# Mutating a minibinder against a DUF99 family protein

The target is a DUF99 family protein from an unclassified member of the archaeal group Candidatus Bathyarchaeota. Its binding site combines one face of a helix with neighboring strands and loops.

Target sequence: MGITRLRRVKREIRVLGLASRPRDDGYTVVGVVYRGSLWLDGVLALRLGGGEEPTRGIAEAVRASPHHPQIRVILLQDEQLEGLRPDPYGLRREAERPVIALSRQPSWPEPPEGIYAIGFELELGGSRLHVLSVGLRSLEASAVLRASTRRGETTPEALRVAGLIAEAWSKQKT

Starting minibinder, 67 residues: MKIKYSEDPEELLKELKEAAKEKGSKNLKYVAEVAEIILNDKFLSKEDKIKIIKELVEIAEKQDEEQ

In silico complex, binder last:
Amino acid sequence: MGITRLRRVKREIRVLGLASRPRDDGYTVVGVVYRGSLWLDGVLALRLGGGEEPTRGIAEAVRASPHHPQIRVILLQDEQLEGLRPDPYGLRREAERPVIALSRQPSWPEPPEGIYAIGFELELGGSRLHVLSVGLRSLEASAVLRASTRRGETTPEALRVAGLIAEAWSKQKT
Amino acid sequence: MKIKYSEDPEELLKELKEAAKEKGSKNLKYVAEVAEIILNDKFLSKEDKIKIIKELVEIAEKQDEEQ
């Protein structure tokens, strides 16, 4: 899966933020579509059972969503996934959208052949973050992250809101 | 029953809880619980709060149909 060109990253670029929280023996996964950090376009949700492979399940839900055609980039963050580890390279391929992954302690493997990826560091709201960009150049990924994050904040808004929903749902008894 | 999506947070929560009881919907009950947290968020705009809750209701209604 090659490189995607985002020559002009608009402040209203549509991004999908994914969060998950443990629930029972699996995970509740919530996705939120935002136009940058400006306003919300939609929500998607799925449940992953214990032992279920997360990357393919998430990608299928994203492709089936009515928002998929308008989503330009998928955002991941270790802190918002709480142990769920979708493969960013697999997600790039299977969801057919660039992926930007954020981590405070990155351990991403080398990309498979045919997948463009680059790691770098970026400062958001005074905090330094490790970034893996899959399918976007570092300058474009940086522009997406800055457009997706409110001034002074350290977490893109789509990720923050997805985390709020996932946290609330994970605490409900089944 | 029709949810009016009142701009007053307490009325909206009441609408969601009543709809969940009327339909016997566990999924809509979950939406009401999530909605309380969303409505108390200090960063979300009122428009975004309502849109989130509408999306969650739609998800819950689809889940009810699949069951």
């Amino acid at each position: 899966m090659g490189i995607t060109r985002l020559r002009r990253v608009k402040r209203e670029i549509r991004v999908l933020g994914l969060a998950s929280r443990p629930r029972d023996d699996g995970y509740t996964v919530v996705g939120v579509v935002y136009r940058g950090s400006l306003w919300l376009d939609g929500v998607l949700a799925l449940r992953l059972g214990g032992g279920e492979e997360p990357t393919r399940g998430i990608a299928e839900a994203v492709r089936a969503s009515p928002h998929h055609p308008q989503i330009r980039v998928i955002l991941l963050q270790d802190e918002q996934l709480e142990g769920l580890r979708p493969d960013p390279y697999g997600l790039r391929r299977e969801a057919e959208r660039p992926v930007i992954a954020l981590s405070r302690q990155p351990s991403w493997p080398e990309p498979p052949e045919g997948i463009y990826a680059i790691g770098f560091e970026l400062e958001l709201g005074g905090s330094r973050l490790h970034v893996l960009s899959v399918g976007l150049r570092s300058l474009e990924a940086s522009a997406v992250l800055r457009a997706s994050t409110r001034r002074g904040e350290t977490t893109p808004e789509a990720l923050r809101v997805a985390g709020l929903i996932a946290e609330a749902w994970s605490k409900q008894k089944t | 029953m029709k949810i009016k999506y009142s701009e007053d947070p307490e009325e909206l929560l009441k609408e969601l809880k009543e709809a969940a009881k009327e339909k016997g919907s566990k999924n809509l009950k979950y939406v009401a619980e999530v909605a309380e947290i969303i409505l108390n968020d200090k960063f979300l705009s009122k428009e975004d709060k309502i849109k989130i809750i509408k999306e969650l209701v739609e998800i819950a209604e689809k889940q009810d149909e699949e069951q």

The target's helix presents the charged Arg160 and a nonpolar stretch of Val161, Leu164, Ile165, Ala168 and Trp169, followed by Gln172 in a loop. Its strands contribute Tyr34 and the run from Leu38 to Ala45. The starting binder meets this surface with helix 2, helix 3 and the loop between them.

All structures and binding outcomes here are predicted and scored by computer, not measured. Each candidate is made from, and compared with, the parent sequence, meaning the best design so far. Mutations are always in the binder.

## Candidate 1: Phe43Glu/Glu55Leu

Phe43Glu/Glu55Leu is far inferior by the score. In the parent sequence, loop residue Phe43 rests against target Arg160, while Glu55 of helix 3 lies over target Gly42 and Val43. The mutations trade a ring for a charge and a charge for a hydrocarbon. No reliable binding geometry emerges, so their effects cannot be separated.

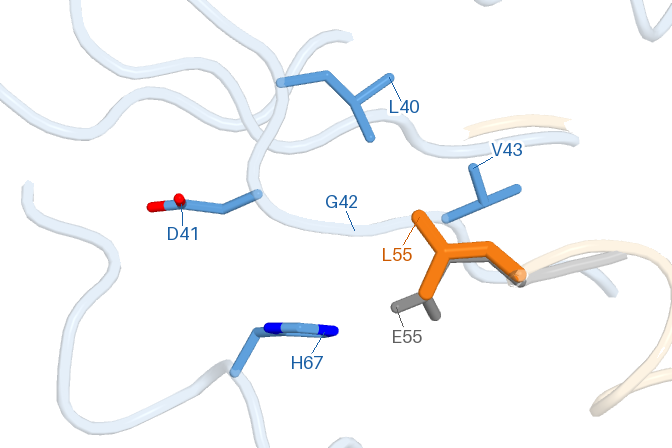
Glu55Leu is overlaid on the parent's pose near target Gly42, Val43 and His67, with the old side chain gray, the new one orange and target residues blue. Only one of the repeated predictions is pictured each time, with dashes for its possible hydrogen bonds; a bond that most other predictions lack is treated as absent in the text.

## Candidate 2: Ile59Tyr

The calculation disfavors Ile59Tyr. On helix 3, isoleucine contacts target Val43 and Leu44, whereas tyrosine reaches target Ala45 and Trp169 instead. The larger ring may suit the strand less well, even though binder Lys51 and Leu56 gain contacts.

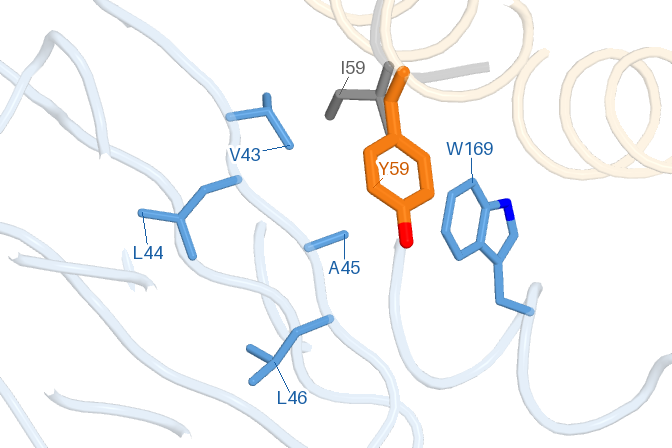
Ile59Tyr is shown with target Val43, Leu44, Ala45 and Trp169.

## Candidate 3: Lys51Pro/Ile59Val

Lys51Pro/Ile59Val is strongly disfavored. The parent's Lys51 lies against target Leu40 and Asp41, but the mutant cannot be placed with confidence. Proline lacks a backbone hydrogen-bond donor and may distort helix 3, while valine shortens the reach toward target Val43 and Leu44. Either could contribute.

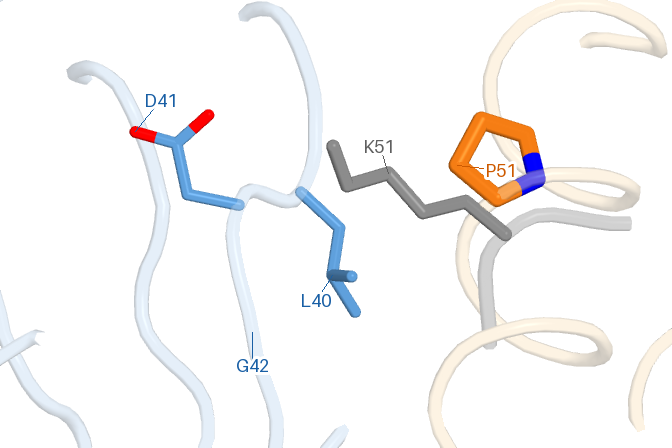
Lys51Pro appears beside target Leu40, Asp41 and Gly42.

## Candidate 4: Ile38Asn/Glu55Lys

By the score, Ile38Asn/Glu55Lys is far inferior. Asparagine puts a polar group on helix 2 where isoleucine grazes target Leu164 and Ile165, and lysine reverses the charge over target Gly42 and Val43. The resulting complex is too uncertain to show which matters more.

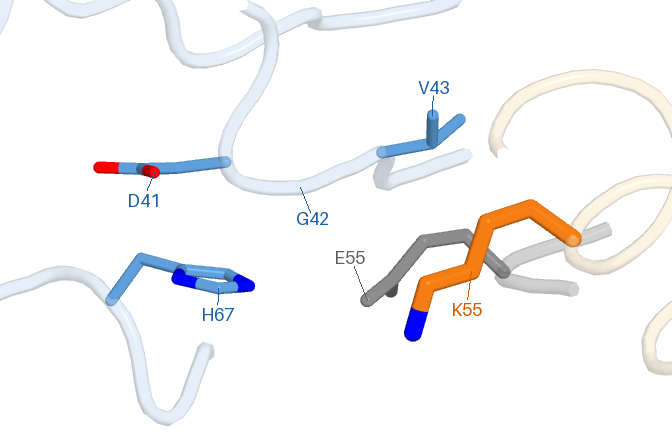
Glu55Lys is drawn with target Asp41, Gly42, Val43 and His67.

## Candidate 5: Ile37Val/Asp48Glu

Ile37Val/Asp48Glu is far superior by the score, and both mutations enter the parent sequence. On helix 2, the smaller Val37 keeps the contact with target Ala168. On helix 3, Glu48 retains the hydrogen bond to target Tyr34 and the contact with target Trp39. It now also packs against that tyrosine, while giving up aspartate's packing and backbone hydrogen bond with target Leu40.

Elsewhere, binder Glu47 meets target Trp39 and binder Ile52 meets target Ile165, though binder Leu44 draws away from target Val161. The helices may be settling into a better fit, but neither mutation can be credited alone.

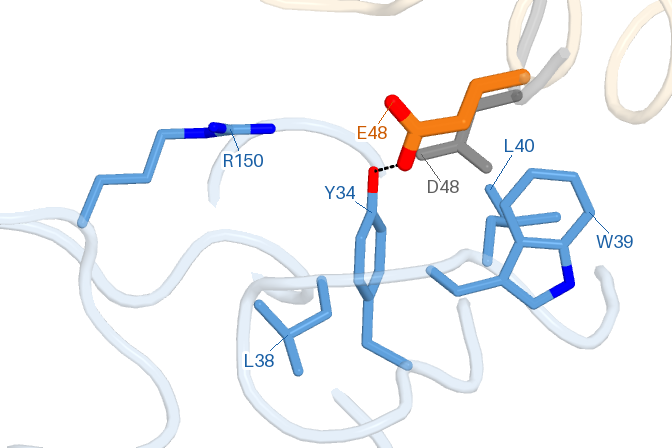
Asp48Glu is shown among target Tyr34, Trp39, Leu40 and Arg150.

## Candidate 6: Asp41Gln/Glu55Phe

The calculation strongly disfavors Asp41Gln/Glu55Phe. In the binder's loop, Asp41 touches target Leu164 and forms a salt bridge with target Arg160, which neutral glutamine cannot reproduce. Phenylalanine meanwhile adds bulk at a position facing the target's strand. The pair yields no dependable pose.

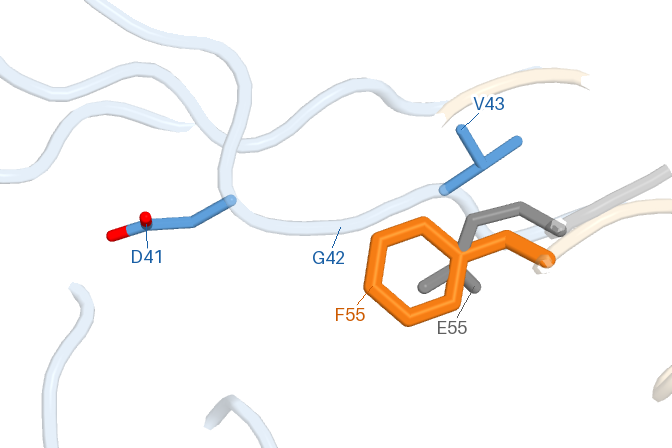
Glu55Phe appears with target Asp41, Gly42 and Val43.

## Candidate 7: Glu48Tyr

Glu48Tyr is inferior by the score. The new ring lies against target Leu38, Trp39 and Leu40 and hydrogen bonds to the backbone of that Leu38, but it loses glutamate's interactions with target Tyr34. Broader packing apparently does not replace that particular pairing.

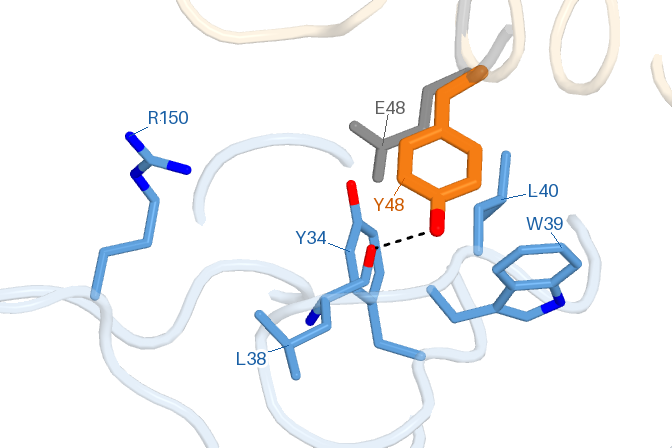
Glu48Tyr is drawn beside target Tyr34, Leu38, Trp39 and Leu40.

## Candidate 8: Ile38Val/Asn40Glu

Ile38Val/Asn40Glu is favored by the calculation and becomes the parent sequence. Binder Ile38 packs against target Leu164, whereas valine only brushes target Leu164 and Ile165. Binder position 40, also on helix 2, has no persistent target contact before or after. The contacts do not explain the gain.

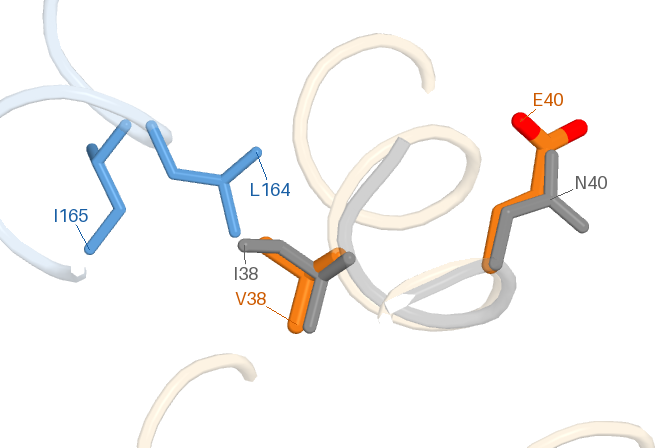
Ile38Val and Asn40Glu are shown with target Leu164 and Ile165.

## Candidate 9: Glu33Asp/Val34Arg

Glu33Asp/Val34Arg proves far inferior by the score. On helix 2, the shorter Asp33 loses the hydrogen bond and packing with target Gln172. Arg34 contacts target Ala168 and Lys171 and bonds to the alanine's backbone, but abandons target Trp169, toward which binder Tyr30 shifts. A long, charged side chain plausibly suits this nonpolar patch poorly, although its effect is not isolated.

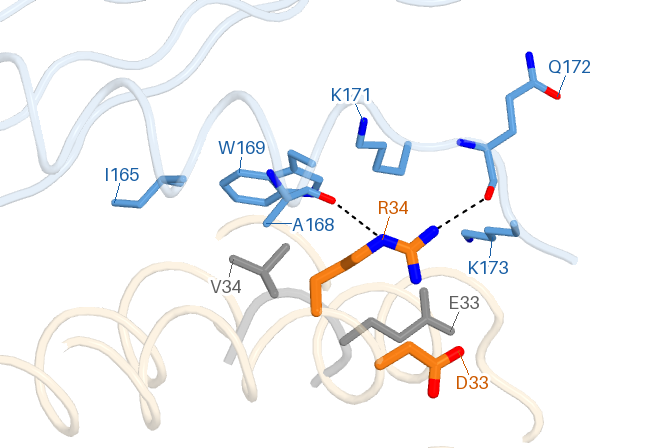
Val34Arg and Glu33Asp appear near target Ala168, Trp169, Lys171 and Gln172.

## Candidate 10: Ile59Leu

Ile59Leu is strongly disfavored. Leucine keeps the contact with target Val43 but loses target Leu44. The two side chains are isomers, so shape seems to matter here beyond hydrophobicity. Tyrosine at this position loses the same contact.

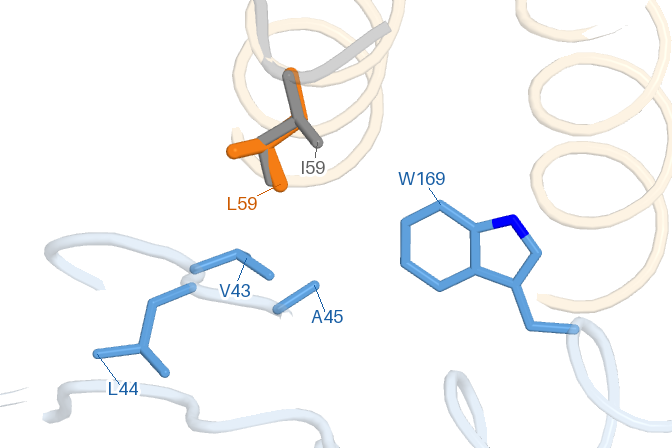
Ile59Leu is drawn with target Val43, Leu44, Ala45 and Trp169.

## Candidate 11: Glu55Ala

The score rates Glu55Ala far inferior. Alanine still touches target Val43 but no longer covers target Gly42. Binder Glu48 also loses target Trp39, while binder Lys51 gains a hydrogen bond to the backbone of target Leu40. This single mutation isolates the value of Glu55, whose length and carboxylate together probably suit the strand.

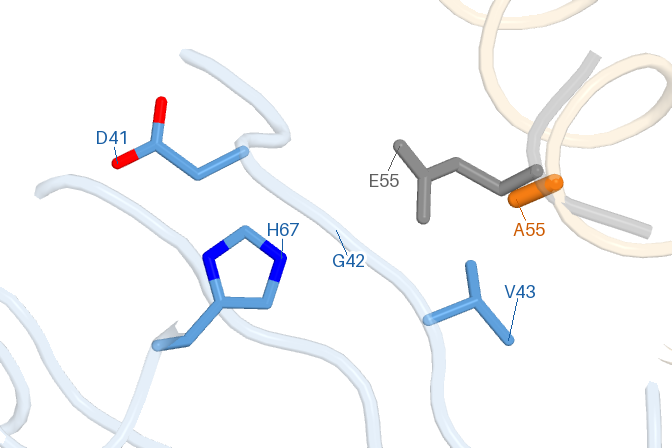
Glu55Ala is shown beside target Gly42, Val43 and His67.

## Candidate 12: Val34Thr

Val34Thr is disfavored by the calculation. Valine contacts target Ala168 and Trp169, while threonine contacts target Ile165 and Ala168. Replacing a methyl with a hydroxyl preserves the general shape, but likely makes a poorer partner for the tryptophan. New contacts from binder Tyr30 and Leu56 do not compensate.

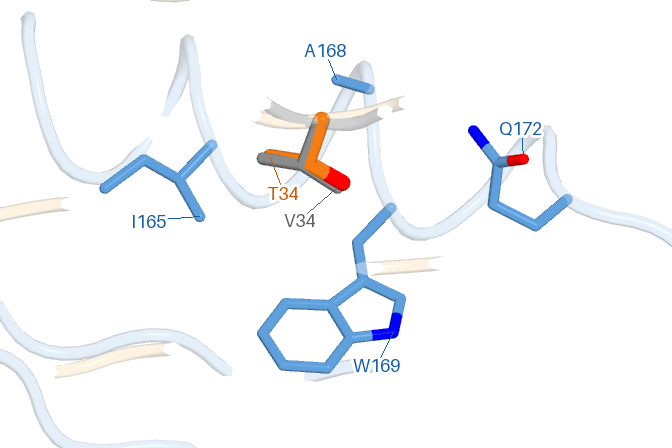
Val34Thr appears among target Ile165, Ala168 and Trp169.

## Candidate 13: Val34Ile/Asp41Glu

Val34Ile/Asp41Glu is far inferior by the score. Each mutation adds just one carbon, the first facing target Ala168 and Trp169 and the second at the salt bridge to target Arg160. Spacing may be tight at either site, but the predicted placement is too unreliable to tell.

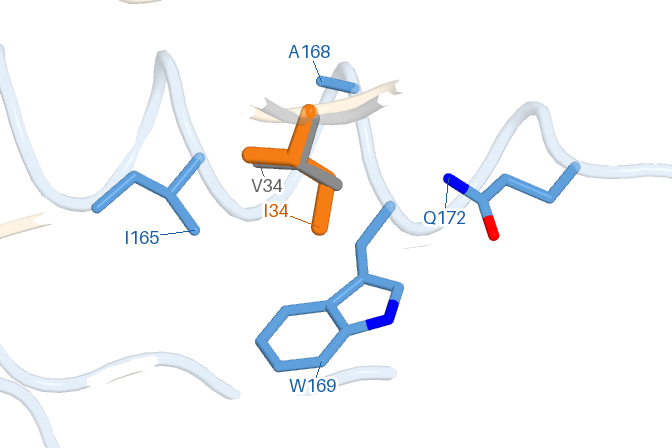
Val34Ile is overlaid on the parent's pose near target Ile165, Ala168 and Trp169.

## Candidate 14: Asp41Asn/Glu48Asp

The calculation heavily disfavors Asp41Asn/Glu48Asp. Asparagine removes the charge paired with target Arg160. Aspartate shortens a side chain that, in the current parent sequence, hydrogen bonds to both target Tyr34 and the backbone of target Leu40. Both polar anchors may suffer, though there is no trustworthy pose to confirm it.

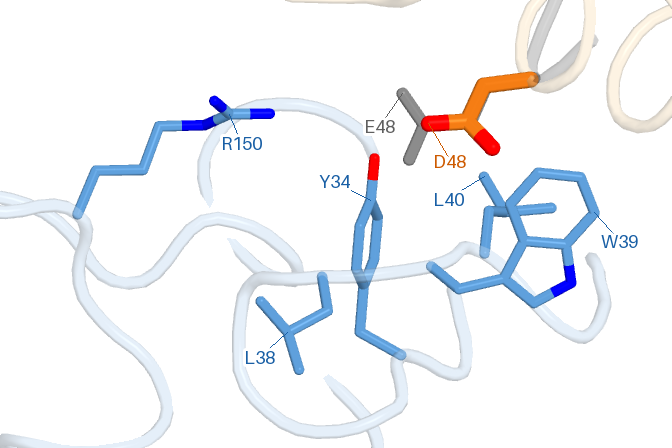
Glu48Asp is laid onto the parent's pose beside target Tyr34, Trp39 and Leu40.

## Candidate 15: Glu47Ile/Ile52Met

By the score, Glu47Ile/Ile52Met is greatly inferior. On the parent's helix 3, Glu47 leans on target Trp39, and Ile52 spans target Leu40 and Ile165. Both replacements are hydrophobic, yet the binder finds no convincing position on these largely nonpolar partners. The cause remains unresolved.

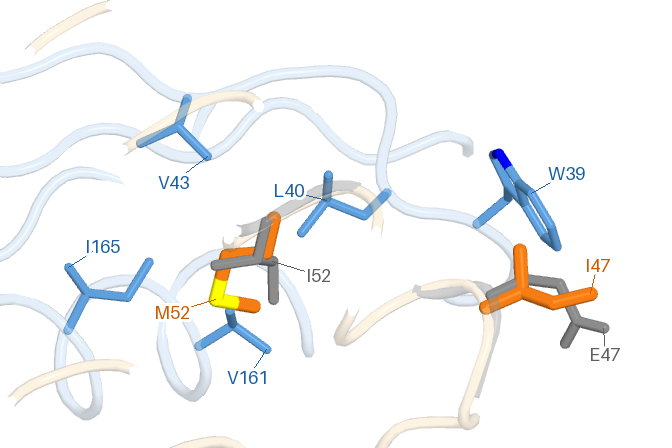
Ile52Met and Glu47Ile are drawn with target Trp39, Leu40 and Ile165.

## Candidate 16: Leu44Met/Glu55Leu

Leu44Met/Glu55Leu is strongly disfavored. In the binder's loop, methionine packs against target Val161, which leucine only skims, and binder Glu48 gains a salt bridge to target Arg150. However, Leu55 keeps target Gly42 without target Val43, and binder Ile52 and Ile59 lose target Ile165 and Leu44, respectively. Poorer seating of helix 3 may outweigh the gains, consistent with the cost of Glu55Ala.

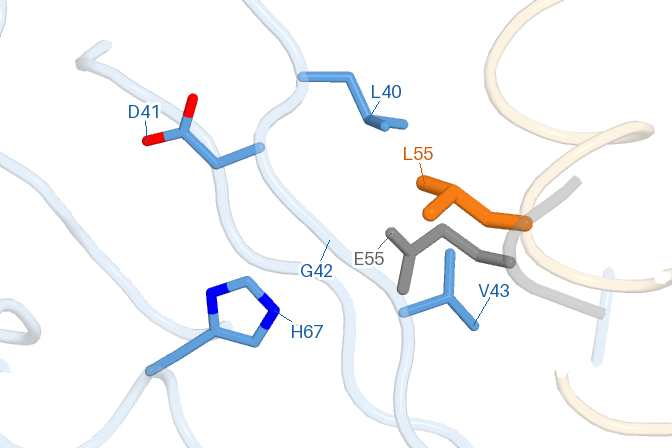
Glu55Leu is shown with target Leu40, Gly42, Val43 and His67.

## Candidate 17: Tyr30Ala

Tyr30Ala is superior by the score and is carried into the parent sequence. Alanine on helix 2 still touches target Gln172, although binder positions 30 and 33 both lose their hydrogen bonds to it. In exchange, binder Val31 and Ile59 now reach target Trp169. Removing the bulky ring may let both helices close around the tryptophan.

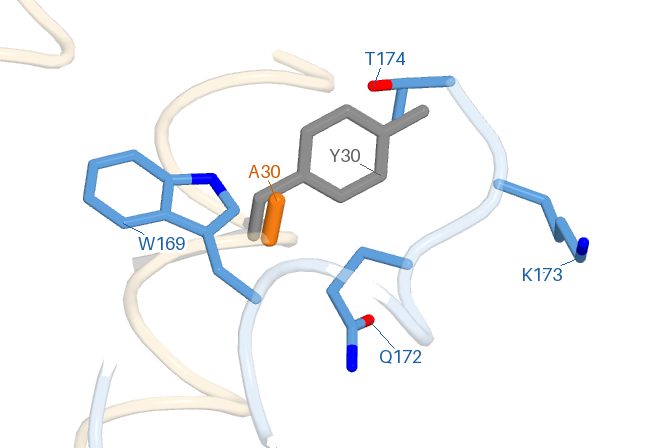
Tyr30Ala appears beside target Trp169, Gln172, Lys173 and Thr174.

## Candidate 18: Val31Ile/Phe43Trp

Val31Ile/Phe43Trp is roughly equivalent by the score, so the parent sequence stays. Binder Ile31 maintains the contact with target Trp169. Binder Trp43 keeps target Arg160 but loses phenylalanine's contact with target Arg150. Together, the larger side chains bring no predicted advantage.

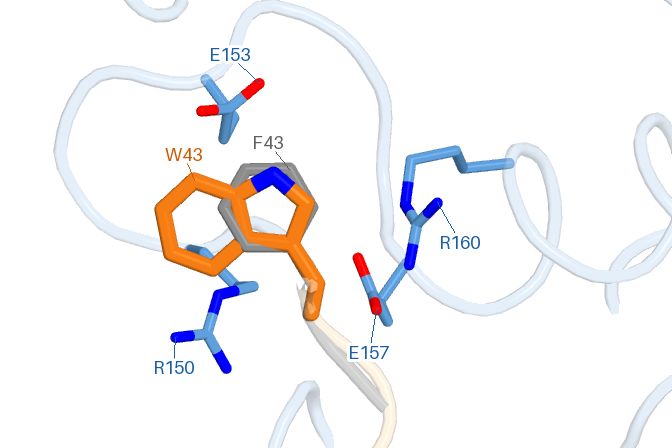
Phe43Trp is drawn with target Arg150, Glu153, Glu157 and Arg160.

## The final design: Tyr30Ala/Ile37Val/Ile38Val/Asn40Glu/Asp48Glu

Candidate 17 is the best design overall, combining its own mutation with those of candidates 5 and 8. It is far superior to the start by the score, and its interface is predicted with confidence.

Final sequence: MKIKYSEDPEELLKELKEAAKEKGSKNLKAVAEVAEVVLEDKFLSKEEKIKIIKELVEIAEKQDEEQ

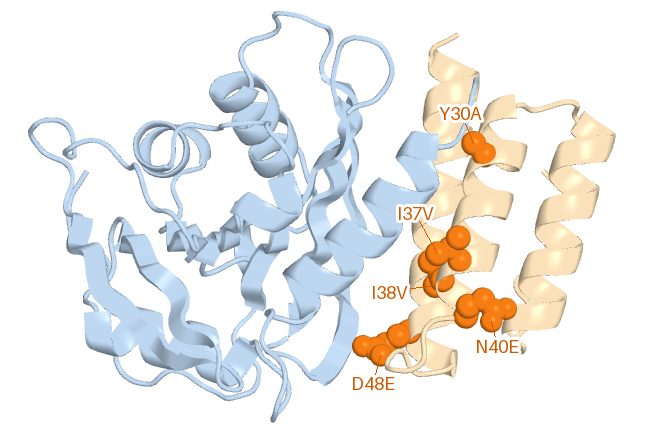
The final complex shows the target in pale blue and the binder in pale orange, with side chains that differ from the start as orange spheres.

## What this target wants from a binder

Along the target's helix, the predictions favor compact nonpolar side chains. Binder Val31, Val34 and Val37 cover target Leu164, Ile165, Ala168 and Trp169, with alanine preferred to tyrosine at binder position 30. Binder Leu56 and Ile59 complete the packing around the tryptophan, and Ile59 also fits against target Val43, Leu44 and Ala45.

Along the strands, they favor glutamate at binder positions 48 and 55. In the final model, Glu48 hydrogen bonds to target Tyr34 and the backbone of target Leu40, and Glu55 to the backbone of target Val43. Binder Glu47, Lys51 and Ile52 add packing against target Trp39 and Leu40. In the binder's loop, Asp41 and an aromatic residue at position 43 engage target Arg160, although these positions are only ever mutated alongside others.

The predictions argue against polar or charged residues at binder position 34, tyrosine at 48, loss of glutamate at 55, and leucine or tyrosine at 59. Even a conservative mutation can be costly, and a new hydrogen bond or salt bridge does not ensure better predicted binding when packing is lost elsewhere.